# Changes to a minibinder against a bacterial YCII-related protein

The target was a bacterial YCII-related domain-containing protein.

Target sequence: MTRLILFLSMLFLAACNQPASVEETTTTETEASGPSGYDPELAKELGADPYGMKQYVMAFLKAGPTRSQDSLEAAQLQRAHLDNITRLAEEGKLVLAGPFMDDGEVRGIYVFDVQTIEEAEALTASDPSIQAGRLVMELHPWYGSAALMKLNALHAAVAKEKI

Starting binder: GLSPEEQAERRRRRRERYRRALDRFVEDVEENGGLSDEELESLEEFREDFLRTLFWSFDMTDDEFEDYLEALFKEYGFDFDDREDFEDFLDQ

Structure prediction before any mutation:
């Protein structure tokens, strides 16, 4: 319970005790070669808070309780799910996706650029696999780097083969 | 049957086998076809759909996954004579 509060208090005190260290970085860090330069226009573009972070919703994708579909219907629902996820990525609402490669209960993650669980539920309400109960998403508010907003563009630059 | 670890290994080998089958198929089509620009774009889209499914198929049984792949091939105009021929192709 209170360990987070104590951590934040100690962090603030440390930051207050080091203001002189911050000033010396402004005089010497004009060099462009390092990633030390804060870019306020980029931070604003990406919706970054003062720590470079942003609120998202993370979804853990799991098998849902309704598994009565025959093989052809299950295949059609999976195709519809992937098409819906691709659409959300194209609309800029899905900023990170990745399947787990092990056989755990959680099969993959999605990170949505929305602020609340209710907003994330609205994004996936029309997904036929979710509607049929074949897939379920466990949704969590998630604090992550605002740099994720550029991930899809960077991925295009490093992927020889698209997926 | 198989332990959970053995089942995971079997699924991993299946994914690798299907990836190799895709690579062989795409190569054969490119080498043997005088493909138009539109047909080459369609082949790339097919390849992308196949790979996306391959990585996100964790909830599917073998039969469901094979039904998915057969339907995907048919959608892009790549029919097999019957299911046994398709399964043999995947097992190369």
């Amino acid at each position: 319970m209170t360990r987070l509060i104590l951590f934040l208090s100690m962090l603030f005190l440390a930051a207050c005790n080091q203001p002189a260290s911050v000033e010396e970085t402004t005089t010497t860090e004009t060099e462009a070669s390092g990633p030390s330069g804060y870019d306020p226009e980029l931070a604003k573009e990406l919706g970054a808070d003062p720590y470079g972070m942003k609120q998202y919703v993370m979804a853990f994708l799991k098998a849902g309780p309704t598994r009565s579909q025959d093989s052809l219907e299950a295949a059609q629902l999976q195709r519809a799910h992937l098409d819906n996820i691709t659409r959300l990525a194209e609309e800029g609402k899905l900023v990170l996706a990745g399947p787990f490669m092990d056989d755990g209960e959680v099969r993959g993650i999605y990170v949505f650029d929305v602020q609340t669980i209710e907003e994330a539920e609205a994004l996936t309400a029309s997904d036929p696999s979710i509607q049929a109960g074949r897939l379920v998403m466990e949704l969590h508010p998630w604090y992550g780097s605002a740099a994720l907003m550029k991930l899809n563009a960077l991925h295009a630059a490093v992927a020889k083969e698209k997926i | 049957g198989l332990s959970p670890e053995e089942q995971a290994e079997r699924r991993r080998r299946r994914r690798e086998r299907y990836r190799r089958a895709l690579d062989r198929f795409v190569e054969d089509v490119e080498e043997n076809g005088g493909l138009s620009d539109e047909e080459l774009e369609s082949l790339e889209e097919f390849r992308e759909d196949f790979l996306r499914t391959l990585f996100w198929s964790f909830d599917m049984t073998d039969d469901e996954f094979e039904d998915y792949l057969e339907a995907l091939f048919k959608e892009y105009g790549f029919d097999f004579d019957d299911r046994e021929d398709f399964e043999d192709f995947l097992d190369q």

All structures and binding effects described here were predicted computationally, and none was measured.

## 1. L51→M

Binder L51, in helix 2, rested against target I163. With methionine there, predicted affinity was essentially unchanged. M51 kept the same contact, suggesting that either hydrophobic side chain served. The starting design remained the incumbent.

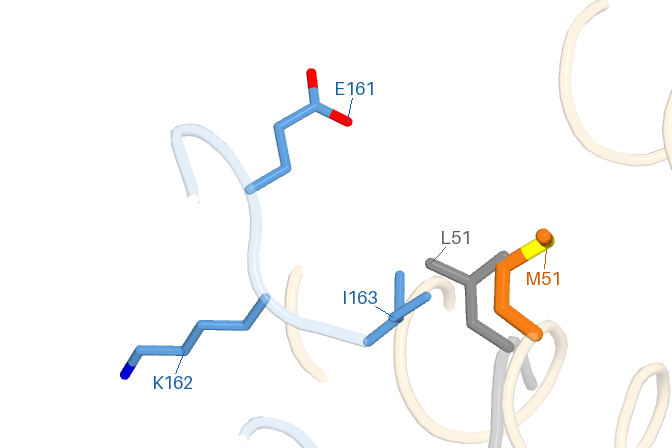
L51→M near target E161, K162 and I163, with the old side chain gray, the new one orange and target residues blue. In every panel, a dashed line is a polar contact in that particular model; some don't hold up in repeat predictions, and the text doesn't count them.

## 2. F58→Y

Binder F58, in the loop after helix 2, lay against target L61 and R107, with a backbone hydrogen bond to R107. Predicted affinity increased, and this mutant became the incumbent. Tyrosine kept those contacts, reached target P99 and hydrogen-bonded to Y110. The hydroxyl may have helped, but the pose also shifted, bringing helix 1 against target D102 and D103.

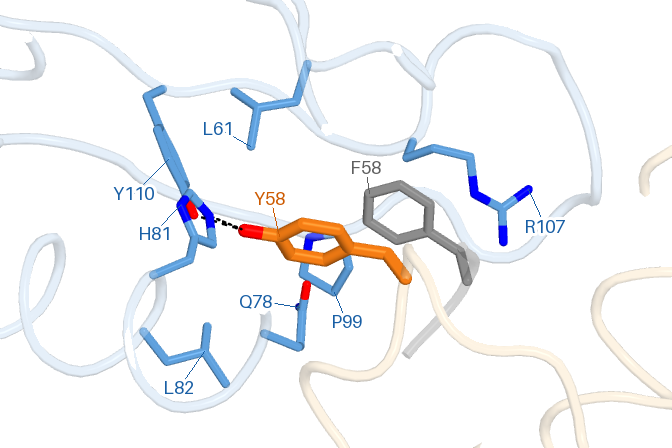
F58→Y among target L61, P99, R107 and Y110.

## 3. W56→L, Y58→F and L72→I

Loop residue W56 touched target L82, A97, G98 and P99, with a backbone hydrogen bond to Q78. Binder Y58 bonded to target Y110, while binder L72, in helix 3, grazed target R79. Predicted affinity held level, and the incumbent stayed. L56 contacted target L82 and I163, F58 lost its hydrogen bonds but reached target H81 and L135, and I72 had no lasting partner. New packing may have offset the losses.

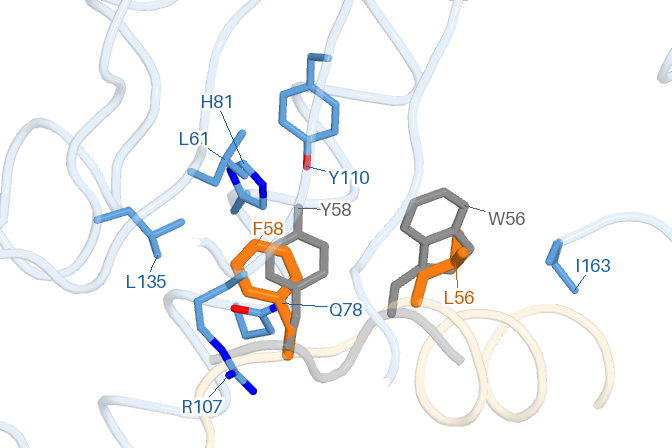
Y58→F and W56→L with target H81, Y110, L135 and I163.

## 4. P4→K, R11→M and Y68→R

In helix 1, P4 touched target D102, while R11 contacted target M101 and formed a salt bridge with D103. Y68, in helix 3, leaned on target A75 and R79. Predicted affinity decreased sharply, and the mutant was discarded. No reliable pose emerged, so contacts could not explain the loss or assign it to one change.

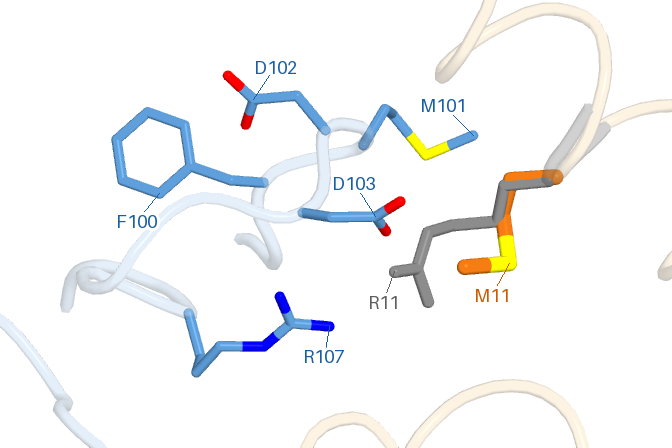
R11→M, overlaid on the incumbent's pose, near target M101, D103 and R107.

## 5. E75→D

Binder E75, in helix 3, formed a salt bridge with target R79. Shortening it left predicted affinity about the same, and glutamate was retained. Aspartate scarcely reached R79, so this bridge probably contributed little.

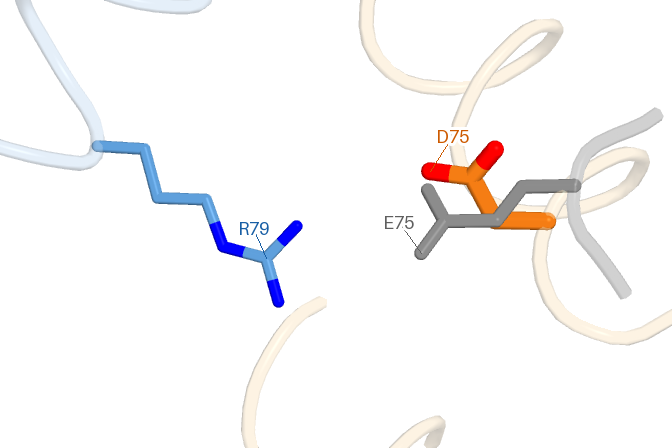
E75→D beside target R79.

## 6. R52→G and D59→K

R52, in helix 2, lay across target L82 and I163 and paired with D83. Loop residue D59 formed salt bridges with target R67 and R134. Together the changes decreased predicted affinity, and neither was kept. Glycine gave up the bridge and most packing, while K59 paired with target D102 instead. Either change could have been responsible.

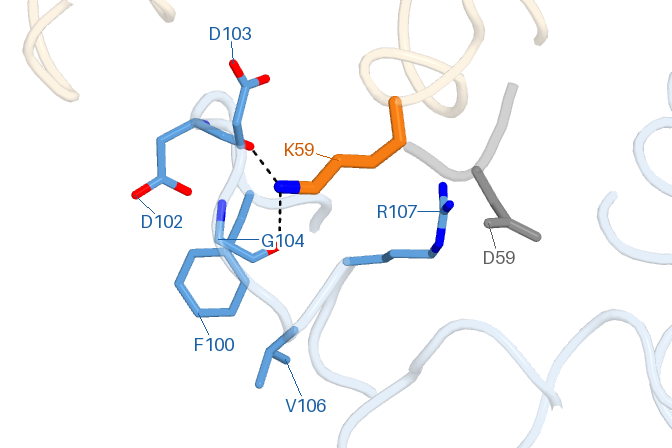
D59→K near target D102, G104 and R107, with the old binder overlaid on the new pose.

## 7. A8→V, R47→H and A71→F

A8 in helix 1 touched target M101, R47 in helix 2 paired with target E161, and A71 in helix 3 brushed target L72. A large decrease in predicted affinity followed, leaving the incumbent in place. The mutant could not be positioned with confidence, so crowding by the larger side chains or a lost salt bridge remained only guesses.

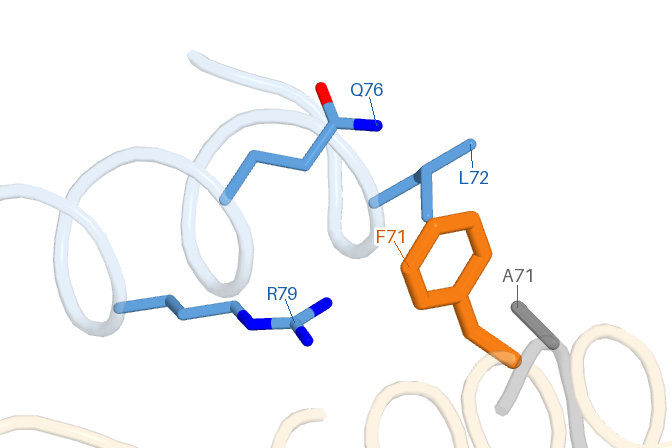
A71→F, overlaid on the incumbent's pose, near target L72, Q76 and R79.

## 8. E64→R and E75→Q

These helix 3 glutamates formed salt bridges, E64 with target R134 and E75 with target R79. Predicted affinity hardly moved, and both glutamates stayed. R64 sat near the like-charged R134 but hydrogen-bonded to target S71 and the backbone of Q69 and D70, while Q75 bonded to R79. Hydrogen bonds may have compensated for the missing charge pairs.

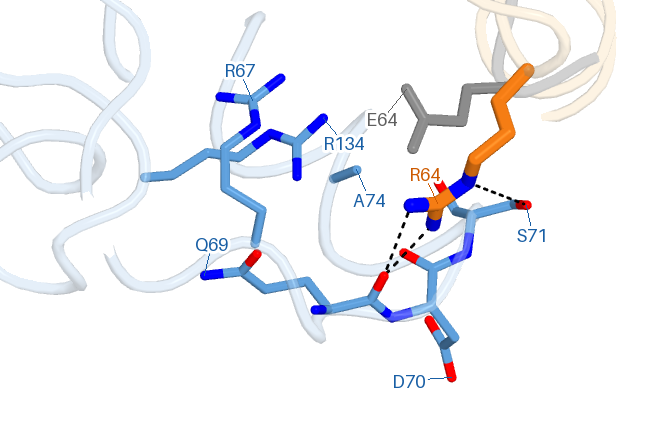
E64→R with target Q69, D70, S71 and R134.

## 9. R12→Q and D67→P

R12, in helix 1, skimmed target M101, and D67, in helix 3, hydrogen-bonded to target S71. The mutant roughly matched the incumbent in predicted affinity and was not adopted. Q12 remained peripheral, and proline lost the bond to S71, which therefore seemed dispensable.

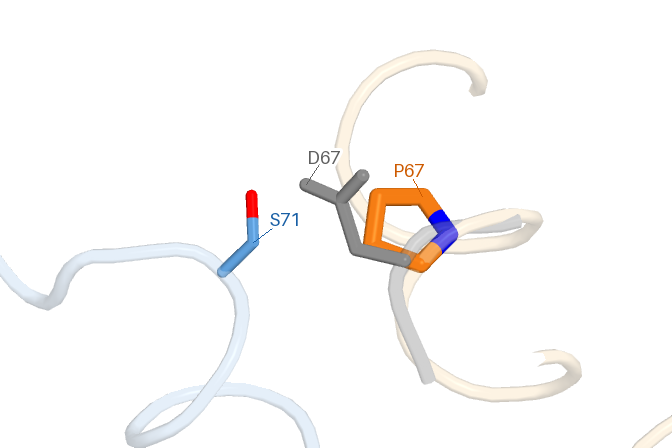
D67→P beside target S71.

## 10. P4→R, R52→G and W56→V

Binder P4 touched target D102, R52 engaged target L82, D83 and I163, and W56 covered target L82 and the A97–P99 strand. Predicted affinity decreased, so the incumbent stood. R4 gained a salt bridge to D102, but G52 made only glancing contact and V56 no longer reached the strand. Shrinking two large side chains probably cost more than the new bridge returned.

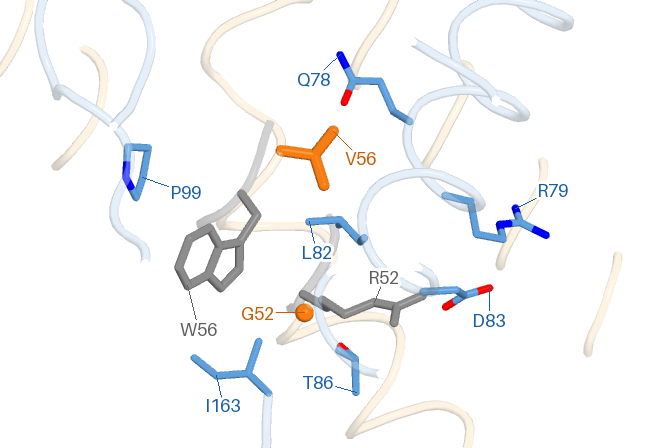
W56→V and R52→G with target Q78, L82, D83, P99 and I163.

## 11. S57→P and D59→V

In the loop, S57 grazed target Q78, while D59 paired with target R67 and R134 and touched L135. The changes increased predicted affinity, and both were carried forward. V59 gave up the salt bridges but made backbone hydrogen bonds to both arginines and packed against R134. Binder Y58 gained packing with target G108 and Y110. P57 made little contact, though it may have stiffened the loop. Neither change was tested alone.

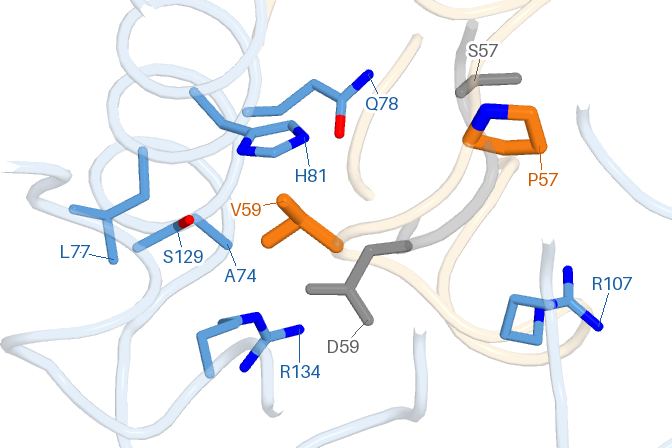
D59→V and S57→P with target Q78, H81, R107 and R134.

## 12. R11→L and Y58→H

Binder R11 hydrogen-bonded to the target's F100–D102 backbone and paired with D103. Binder Y58 nestled among target L61, L82, P99, G108 and Y110. There was no appreciable change in predicted affinity, and the incumbent was retained. L11 kept only packing against target M101, while H58 touched target L61 and Q78 and hydrogen-bonded to Y110. Both sites appeared tolerant of different chemistry.

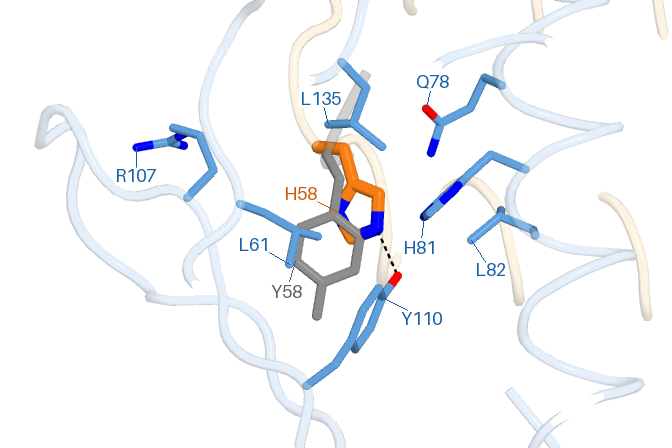
Y58→H among target L61, Q78, H81 and Y110.

## 13. R11→T and E75→D

Binder R11 and E75 held salt bridges to target D103 and R79, respectively. Predicted affinity stayed about level, and neither change was kept. Both bridges disappeared, although T11 still touched target M101 and bonded to its backbone. These two charge pairs again looked expendable.

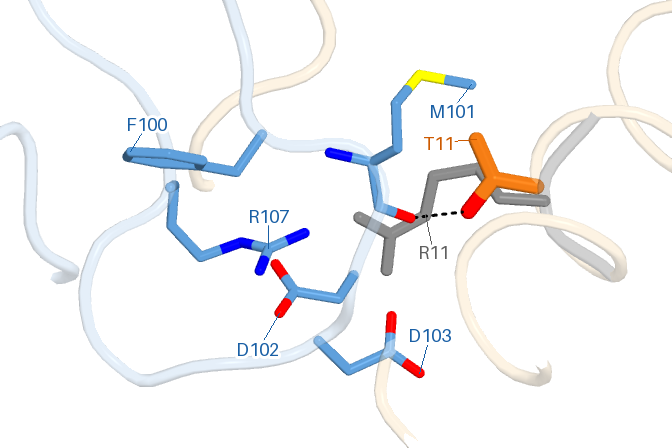
R11→T beside target M101, D102 and D103.

## 14. R15→F and R52→T

R15, in helix 1, rested on target M101, while binder R52 touched target L82 and paired with D83. This mutant decreased predicted affinity and was set aside. F15 found no stable contact. T52 packed against target L82 and I163 and bonded to the I163 backbone, but lacked the bridge to D83. Losing that bridge may have mattered, as may losing the M101 contact.

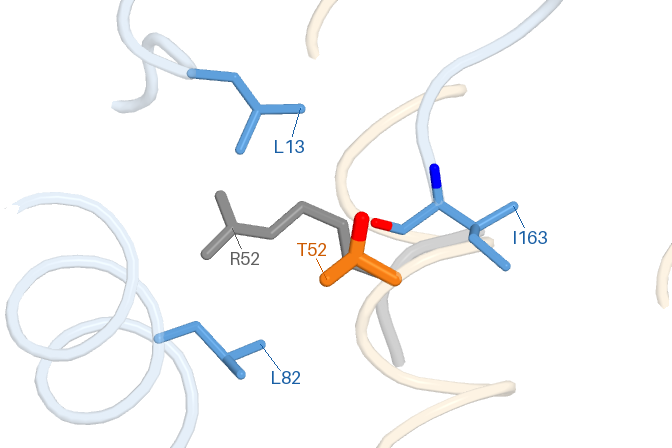
R52→T near target L13, L82 and I163, with the old binder overlaid on the new pose.

## 15. Y58→M, M60→I and Y68→V

In the loop, Y58 sat among target L61, L82, P99, G108 and Y110, and M60 touched target Q78. Binder Y68 lay on target A74 and A75. Predicted affinity increased, making this mutant the incumbent. M58 packed against target H81, P99, R107, G108 and Y110, I60 against target A74 and Q78, and V68 against target S71 and A75. Binder P57, M58 and I60 all gained backbone hydrogen bonds to R107, suggesting that the changes together seated the loop better along that strand.

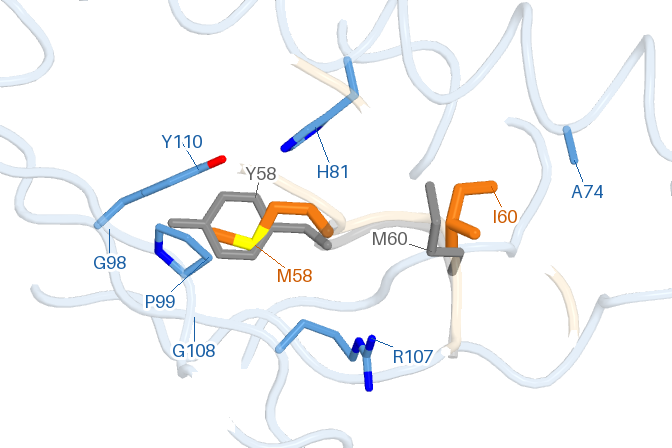
Y58→M and M60→I with target A74, H81, P99, R107 and Y110.

## 16. F46→L

Binder F46, in helix 2, had no persistent contact with the target. Leucine made little difference to predicted affinity, and phenylalanine stayed. L46 found no partner either, consistent with a position outside the interface.

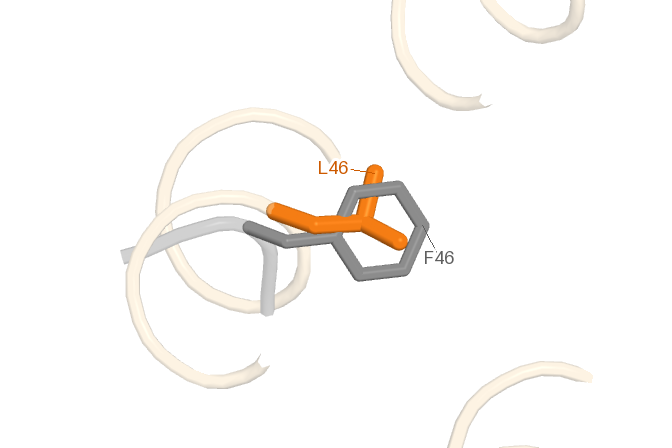
F46→L, with no target residue near enough to draw.

## 17. P4→I and I60→E

Binder P4 touched target D102. Binder I60 lay against target A74 and Q78, with a backbone hydrogen bond to R107. Predicted affinity decreased steeply, and the incumbent was kept. I4 still touched D102, whereas E60 moved to target A63 and R67, forming a salt bridge with the arginine. Binder residues 57 and 60 both lost their bonds to R107. Disturbance of the loop by the new charge seemed the likelier cause, though it was not isolated.

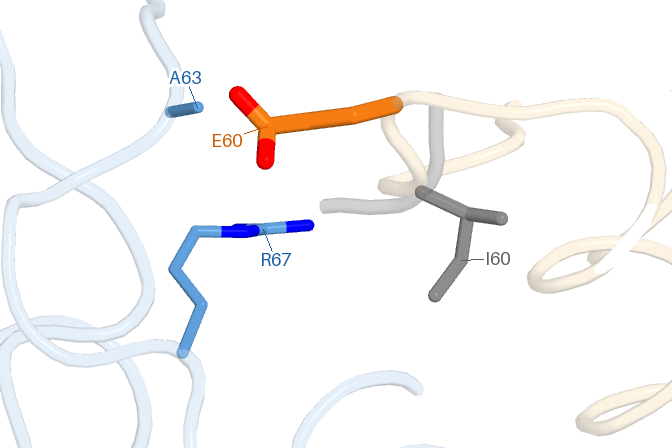
I60→E near target A63 and R67, with the old binder overlaid on the new pose.

## What the predictions favored

Mutant 15 was the best design, with predicted affinity far above the start and a confidently modelled interface. Its net changes were S57→P, F58→M, D59→V, M60→I and Y68→V.

Final binder: GLSPEEQAERRRRRRERYRRALDRFVEDVEENGGLSDEELESLEEFREDFLRTLFWPMVITDDEFEDVLEALFKEYGFDFDDREDFEDFLDQ

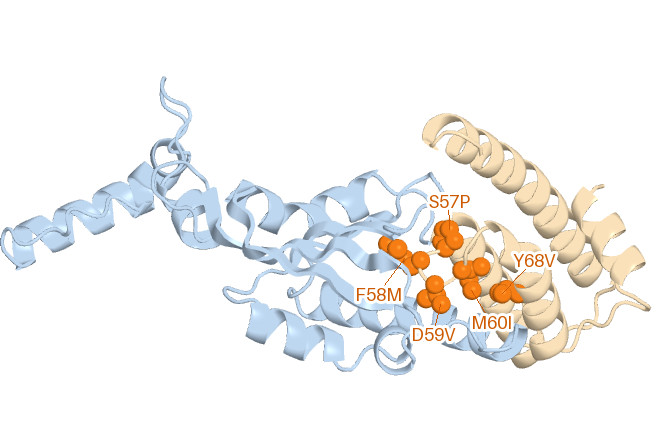
The final complex, with the target pale blue, the binder pale orange and side chains differing from the start as orange spheres.

The predictions favored a largely hydrophobic binder loop at 56–60, with backbone hydrogen bonds to target R67, Q78, R107 and R134. Every gain involved this loop. The best combination placed a large nonpolar residue at 56 against target L82 and A97–P99, proline at 57, methionine at 58 beside target H81 and Y110, and branched nonpolar residues at 59 and 60. Outside the loop, binder V68 suited target S71 and A75, and binder R52 engaged target L82, D83 and I163.

The models argued against replacing binder R52 or introducing lysine at 59 or glutamate at 60, although each was tried only alongside other changes. They also disfavored the combinations containing Y68→R and A71→F. Salt bridges from binder positions 11, 64 and 75 could be lost at little predicted cost, so loop packing and backbone pairing appeared the better priorities.